Fitting a Minibinder to a DUF6285 Domain

A tyrosine on a helix near the C-terminus of the target offers both an aromatic face for packing and a hydroxyl for hydrogen bonding. It belongs to a largely helical site on a DUF6285 domain-containing protein from a Chloroflexota bacterium, approached here by a 93-residue minibinder.

Target sequence: MAEQHGALDGLDGVELLRIASETLMEQVGPAVPGDRRYELLMANNAIGIASRELEAGEGPGRAALARLEALYGESPTDDDWRGRLSELTARFAADIRSGAFDEGPRRDAALAHVREATLDAVRVGNPRYLQRRGIE

Starting binder sequence: MSEAKKLAKKFFKKEEEFKKLADEYEKKKDDPNDLSEEEKRLARRAKWAKELFKLFDSPEFEDDFYGATDELGLKLGLRGFKPFILVFLAIFD

The two are predicted to dock like this:
């Protein structure tokens, strides 16, 4: 019979951070003096960012790699996808600097890649920005 | 000065330079033969960067970044926009 430990291990960090946030805001927060409330909110913001980063896992990075592979006509990567992402990101940055995407058939795909990579990062770092902009 | 403050200052300085360049491009776009080759290159770059910047040219972005007054606020606020900021700076470095 297969063990189920991996499923629980995959979410332990997120659940611990949720507990930390709730305990901090609900139990500690009411006792925090008004002149320290900013630090309390920022600590809780950092917990939220960490939790969403864990939940996102490899998803944003693998999506970014897939977009770059399509942009450059490269085959999908099965091994060391982080290394390949780093390589193609460096190439992409160099091609932006040289003007390779200023015009031409790859211009829209290059813009879309940066937009999607940024939206993935904002979903982790500041999802309320997207809500306030009406984007999500 | 922290890394977050250094990055924010560099981005805002380049954003101001970008806005000026984009405005100059709009004034000259109807007569491209009056532009040197370097001016043409910069104009294409400014037009490309303007399209990229649309996600962040908003009061909400200004509130999140220009409203941050200390190291902690900037460090957390920049995190979600870092991929854009780094690509934008690469365009103009």
């Amino acid at each position: 019979m297969a063990e189920q430990h991996g499923a629980l291990d995959g979410l332990d960090g997120v659940e611990l951070l949720r507990i930390a946030s709730e305990t901090l805001m609900e139990q500690v927060g009411p006792a925090v003096p008004g002149d320290r409330r900013y630090e309390l909110l920022m600590a809780n913001n950092a917990i939220g960012i960490a939790s969403r980063e864990l939940e996102a896992g490899e998803g944003p990075g693998r999506a970014a790699l897939a977009r770059l592979e399509a942009l450059y006509g490269e085959s999908p990567t099965d091994d060391d996808w982080r290394g390949r992402l780093s390589e193609l990101t460096a190439r992409f940055a160099a091609d932006i600097r040289s003007g390779a995407f200023d015009e031409g058939p790859r211009r829209d795909a290059a813009l879309a890649h940066v937009r999607e990579a940024t939206l993935d990062a904002v979903r982790v770092g500041n999802p309320r920005y997207l809500q306030r902009r009406g984007i999500e | 000065m922290s890394e977050a403050k250094k990055l924010a200052k560099k981005f805002f300085k380049k954003e101001e330079e970008f806005k000026k360049l984009a405005d100059e491009y709009e004034k000259k776009k109807d007569d491209p033969n009056d532009l040197s080759e370097e001016e043409k290159r910069l104009a294409r770059r400014a037009k490309w960067a303007k399209e990229l910047f649309k996600l962040f040219d908003s009061p909400e972005f200004e509130d999140d970044f220009y409203g941050a007054t200390d190291e902690l606020g900037l460090k957390l606020g920049l995190r979600g926009f870092k991929p854009f900021i780094l690509v934008f700076l690469a365009i103009f470095d």

The tyrosine is target Y129, and the binder's S58, E60 and F81 are among the residues gathered around it. Binder helix 2 runs along target I96, L111 and V114, while helix 4 stretches from target M42 past V122 to I96. All structures and outcomes here come from computation, not from experiment. Every mutation is in the binder, and each mutant is built on and compared with the reference, the best design so far.

With W to M at position 48, predicted binding surpasses that of the starting design. The tryptophan in helix 2 packs on target I96, F101 and L111 and hydrogen-bonds to the F101 backbone. Methionine gives up that bond and the I96 contact but adds target D102, and binder E51 gains a salt bridge with target R107. A slimmer, flexible side chain may let its neighbors settle more closely. This mutant becomes the reference.

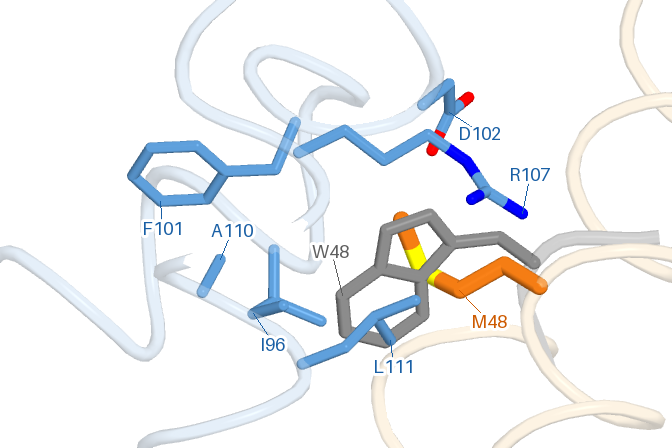
W to M at position 48 near target F101, D102 and L111, with the old side chain gray, the new one orange and target residues blue. In every panel, a dashed line is a polar contact in that particular model; the text follows the consensus of the predictions, so the two can differ.

Versus the reference, the mutant with L to R at position 55, D to N at position 64 and R to A at position 79 is predicted to bind far worse. It has no reliable docked arrangement. The mutations put a charge where leucine meets target L119 and I135, and remove the charges that pair with target R132 and E53. Their effects cannot be separated.

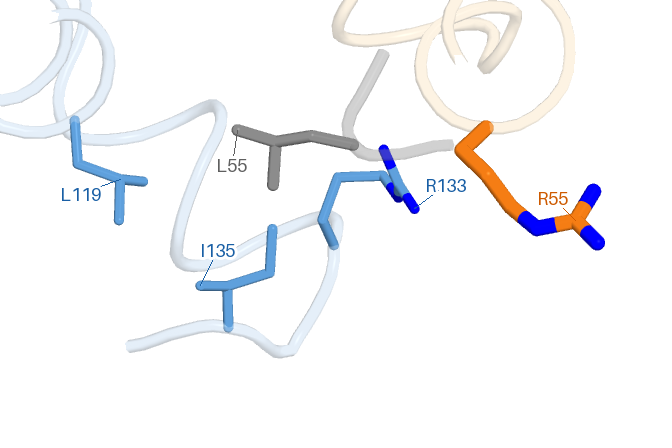
L to R at position 55, overlaid on the reference pose beside target L119, R133 and I135.

The combined effect of R to E at position 45, L to F at position 52 and D to I at position 70 on predicted binding is strongly detrimental. The complex cannot be modelled with confidence. Glutamate would face target D102, the arginine's salt-bridge partner, so repulsion is plausible. However, the mutant also enlarges the side chain against target L111 and V114 and removes the group that hydrogen-bonds to target Y38.

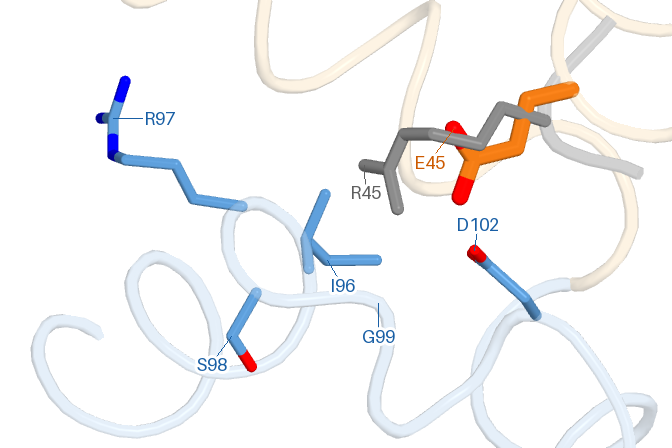
R to E at position 45, superimposed on the reference pose near target I96, R97 and D102.

For K to W at position 47, predicted affinity comes out far behind. The lysine in helix 2 only grazes target R107, whereas tryptophan packs on R107 and L111. Meanwhile the salt bridges from binder R45 to target D102 and from binder E51 to target R107 disappear. The ring seems to win its contacts at the expense of more useful ones.

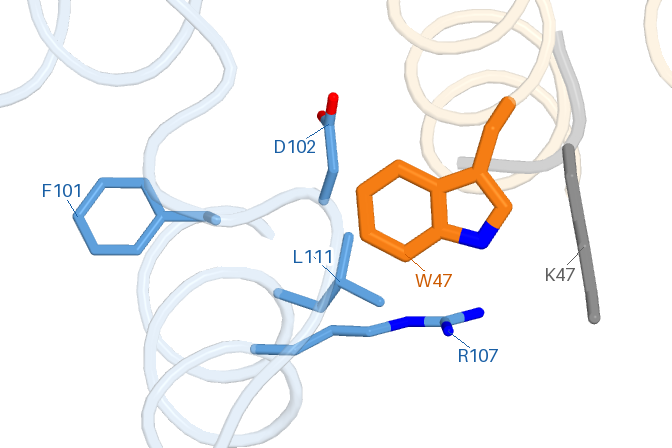
W in place of K at position 47, with target D102, R107 and L111.

With G to A at position 80, modelled binding exceeds that of the reference. This helix 4 residue keeps its backbone hydrogen bond with target V122, and the new methyl group packs on target G125. A glycine in a target helix leaves room for a small side chain, and alanine may also steady the binder's own helix. The mutation is carried forward.

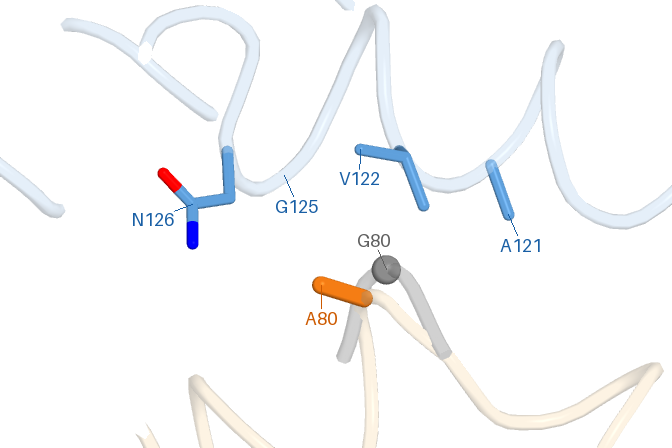
G to A at position 80, beside target V122 and G125.

The mutant with L to F at position 52, K to E at position 54 and S to T at position 58 is expected to bind far worse. Phenylalanine still meets target L111 and V114, and threonine hydrogen-bonds to target Y129, but position 54 loses its backbone bond to target R133. The bond between binder A80 and target V122 also goes, suggesting a wider shift that cannot be assigned to one mutation.

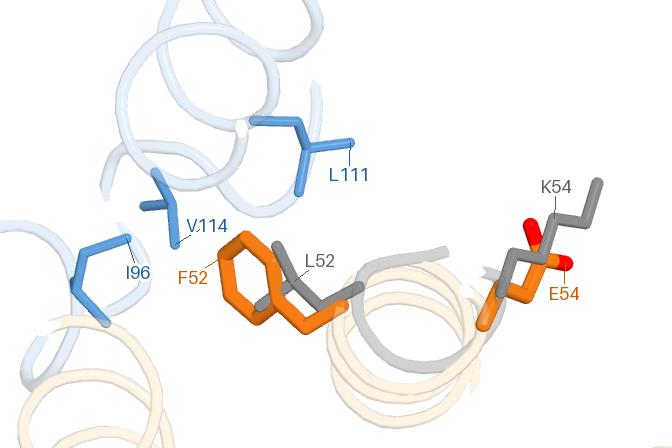
The mutant with L to F at position 52 and K to E at position 54, shown with target I96, L111 and V114.

Together, L to Y at position 52, R to Q at position 79 and F to Q at position 81 are very unfavorable for predicted binding. No dependable pose emerges. Polar groups enter the packing against target L111 and V114 and against V122 and Y129, while the charge paired with target E53 is removed. Any of these could contribute.

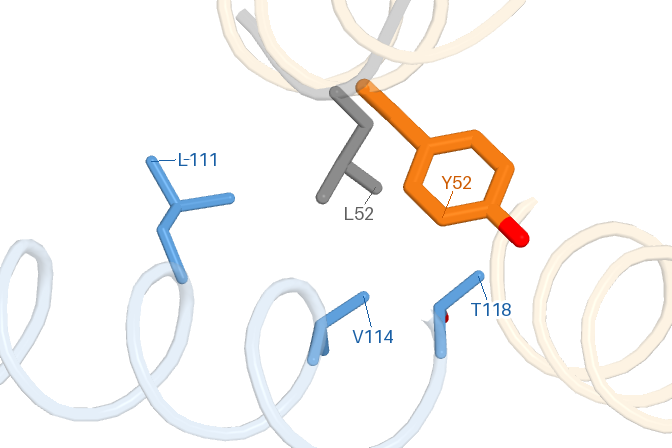
L to Y at position 52, with target L111, V114 and T118.

For G to E at position 73, computed affinity comes out about even. Glycine in helix 4 scarcely reaches target Y38 and M42, and glutamate adds a hydrogen bond to Y38. Such a bond at the edge of an interface competes with water, which may explain the lack of gain. The reference is unchanged.

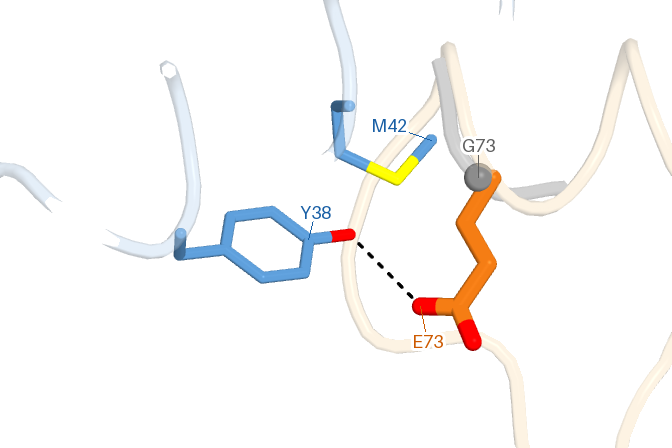
G to E at position 73, near target Y38 and M42.

With P to M at position 83, predicted binding trails that of the reference. Proline in helix 4 sits against target A117, T118 and A121, but methionine reaches to target F92 instead. The backbone bonds from binder A80 to target V122 and from binder F84 to target T118 are lost. The compact ring appears to let the helices lie close together.

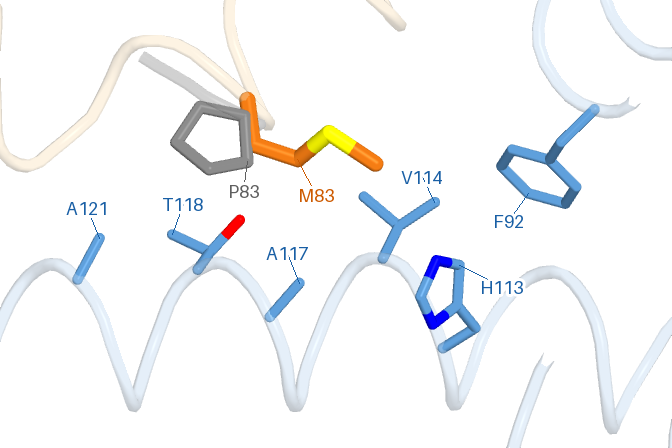
P to M at position 83, among target F92, A117, T118 and A121.

Versus the reference, L to A at position 76 is also predicted to bind worse. Leucine in helix 4 packs on target I49, while alanine makes only glancing contact with I49 and N45. The shorter side chain probably leaves this hydrophobic surface poorly covered.

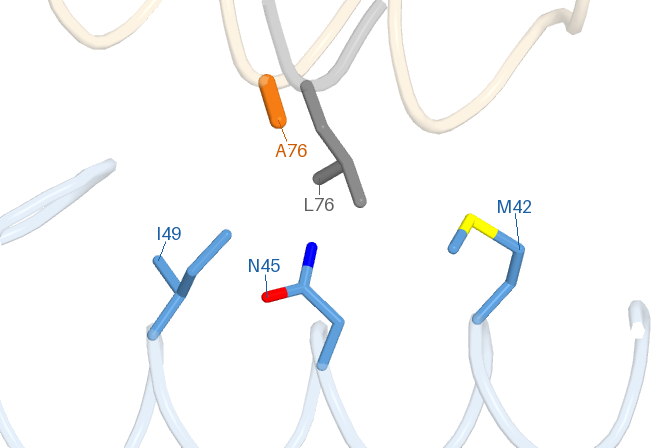
L to A at position 76, facing target M42, N45 and I49.

The effect of A to Y at position 80 on modelled binding is severely detrimental. Tyrosine packs on target G125 and N126, but the backbone bond with target V122 is lost. A space that takes a methyl group seems too shallow for a ring, which would hold the backbones apart.

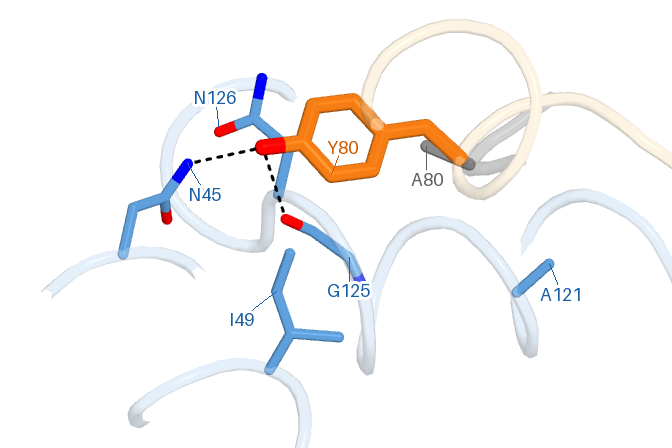
A to Y at position 80, with target A121, G125 and N126.

For R to E at position 45, E to Y at position 60 and F to Y at position 81, predicted affinity falls far behind. The binder finds no convincing placement. Like charges would again meet at target D102, and two side chains lying against target Y129 change as well, so the cause remains open.

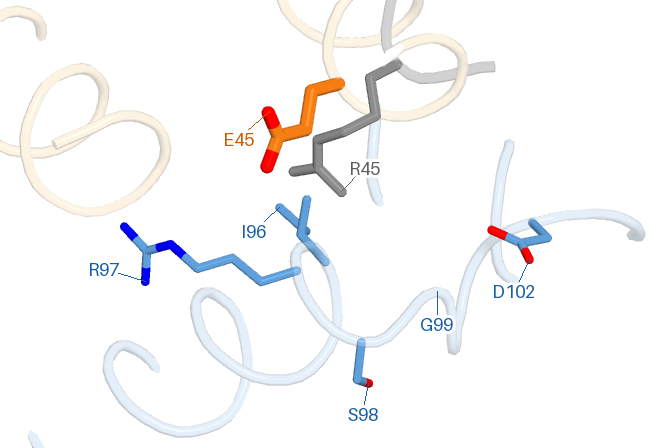
R to E at position 45, beside target I96, G99 and D102.

With N to D at position 33, D to M at position 64 and F to I at position 84, predicted binding surpasses that of the reference. Loop position 33 has no lasting target contact before or after. In helix 3, methionine trades the aspartate's bonds with target N126 and R132 for packing on target Y129. In helix 4, isoleucine keeps the contacts with target T118 and adds V114, while binder F56 gains target L119. Better nonpolar fit is a plausible reason, though no mutation is tested alone. All three enter the reference.

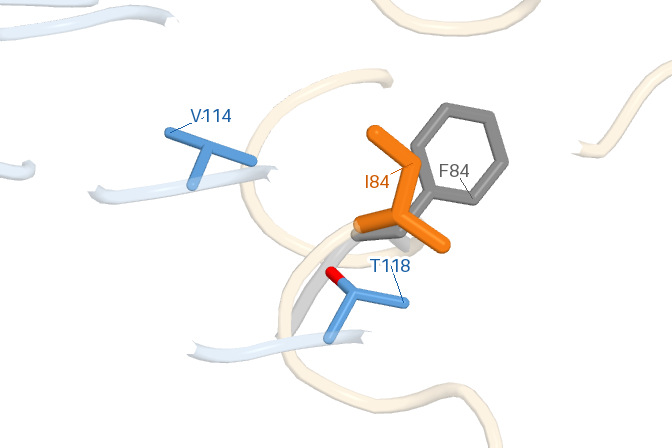
F to I at position 84, against target V114 and T118.

F to H at position 81 is predicted to bind far worse than the reference. Phenylalanine in helix 4 packs on target V122 and Y129, and with histidine no trustworthy complex is obtained. Because the mutation stands alone, it points to this position as an anchor, one that a smaller, more polar ring apparently cannot supply.

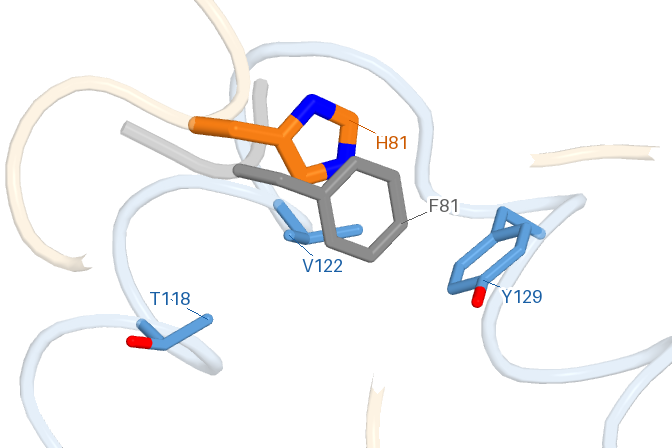
F to H at position 81, with target T118, V122 and Y129.

The joint effect of L to R at position 52, F to A at position 61 and F to W at position 81 on computed binding is strongly detrimental. The pose becomes uncertain. Arginine brings a charge to target L111 and V114, alanine removes a ring from target Y129, and tryptophan may crowd target V122. The loss could stem from any of them.

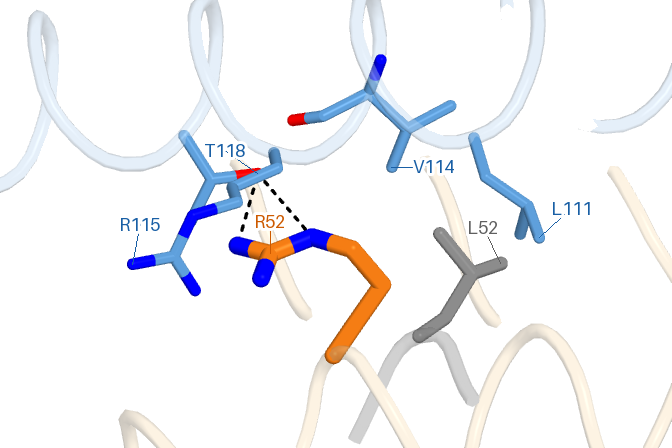
L to R at position 52, near target L111, V114 and R115.

For R to Y at position 45, S to A at position 58 and E to S at position 60, expected affinity comes out far behind, again without a well-defined complex. Tyrosine cannot replace the salt bridge to target D102. Alanine lacks the hydroxyl of the loop serine, which bonds to target Y129 and R133, and the short serine at position 60 offers Y129 less to pack on. These possible causes remain entangled.

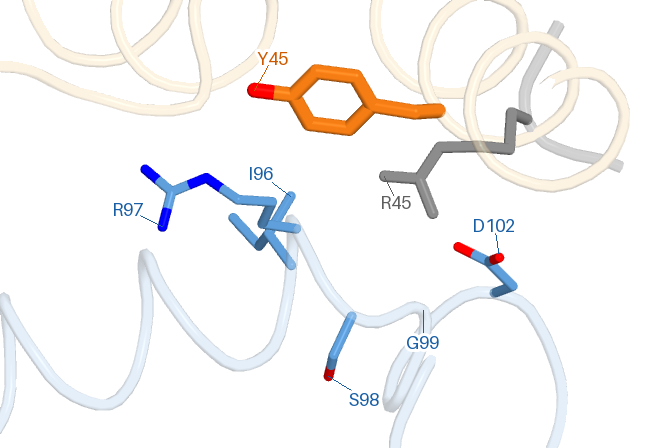
R to Y at position 45, with target I96, R97 and D102.

With D to S at position 70, predicted binding resembles that of the reference. The loop aspartate packs on and hydrogen-bonds to target Y38, whereas serine just brushes target M42. The Y38 bond seems dispensable, although small contact changes elsewhere may compensate. The reference keeps its aspartate.

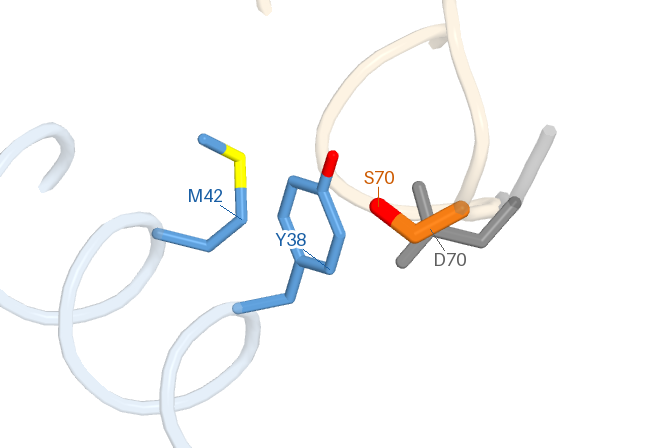
D to S at position 70, beside target Y38 and M42.

The mutant with T to E at position 69, G to E at position 73 and V to A at position 87 is predicted to bind better. Loop position 69 now packs on target Y38, and E73 hydrogen-bonds to it. In helix 4, alanine stays against target V114 but lets go of I96. Since the mutation at position 73 is neutral alone on an earlier reference, the gain may come from the others or from the combination. All three are carried forward.

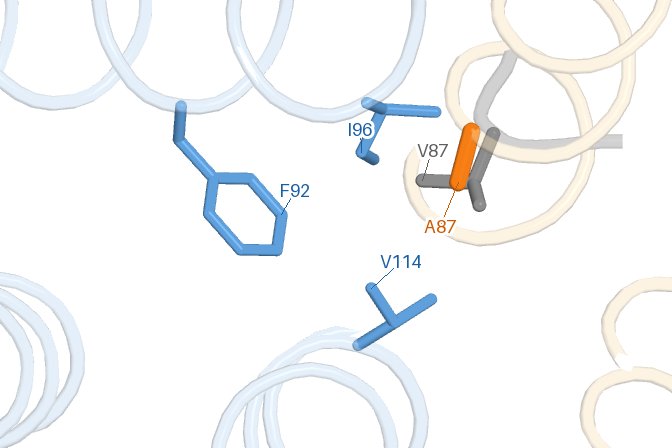
V to A at position 87, with target F92, I96 and V114.

Together, R to Y at position 45, F to M at position 56 and A to E at position 80 have a strongly detrimental effect on predicted binding. Tyrosine loses the bonds to target I96 and D102, and methionine leaves target T118 and L119. Glutamate touches target G125 but loses the backbone bond with V122, as tyrosine does at that position. The salt bridges to target E103 and R107 also vanish, so the damage is widespread and has no isolated cause.

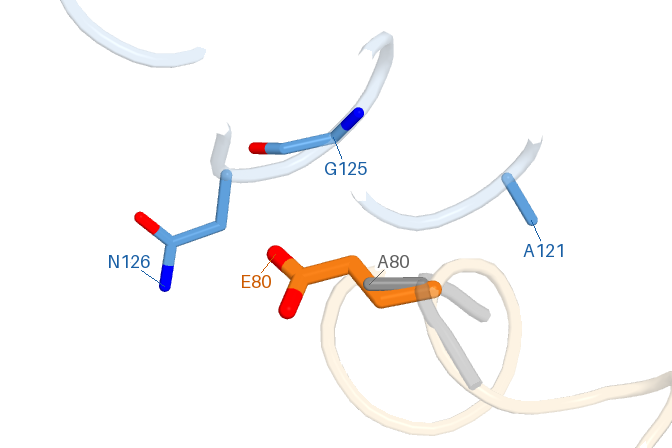
A to E at position 80, near target A121, G125 and N126.

The best design overall is the reference carrying D33, M48, M64, E69, E73, A80, I84 and A87, and it is predicted to bind far better than the start.

Final binder sequence: MSEAKKLAKKFFKKEEEFKKLADEYEKKKDDPDDLSEEEKRLARRAKMAKELFKLFDSPEFEDMFYGAEDELELKLGLRAFKPIILAFLAIFD

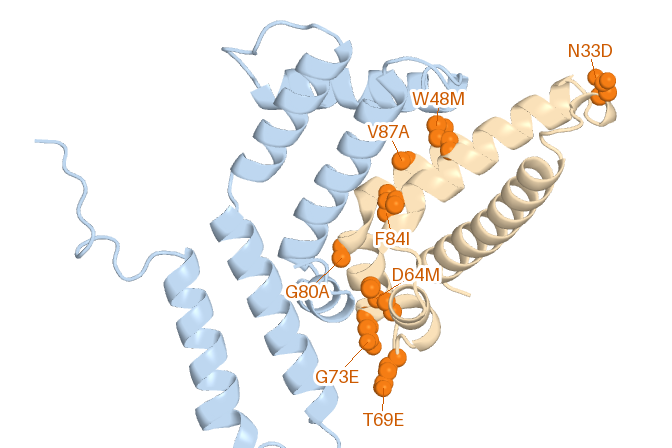
The final complex, with the target pale blue, the binder pale orange and the side chains that differ from the start as orange spheres.

For this target, the predictions favor close nonpolar packing along the stretch from L111 to Y129. The clearest preferences in the binder are phenylalanine at position 81 against target V122 and Y129, a small alanine at 80 facing target G125, compact proline at 83, leucine at 76 on target I49, and flexible methionine at 48. Binder M64, I84 and A87 fit this picture, though their support comes only from combined mutations.

The predictions also favor keeping binder L52 on target L111 and V114, and binder R45 paired with target D102. Every replacement fares poorly, but always alongside other mutations. Salt bridges to target E53, R97, E103 and R107 border the final interface, while single changes to hydrogen bonds with target Y38 matter little. The changes to avoid are bulk at binder positions 47, 80 and 83, a polar ring at 81 and a short side chain at 76, especially where a new contact costs the backbone bond to target V122 or an existing salt bridge.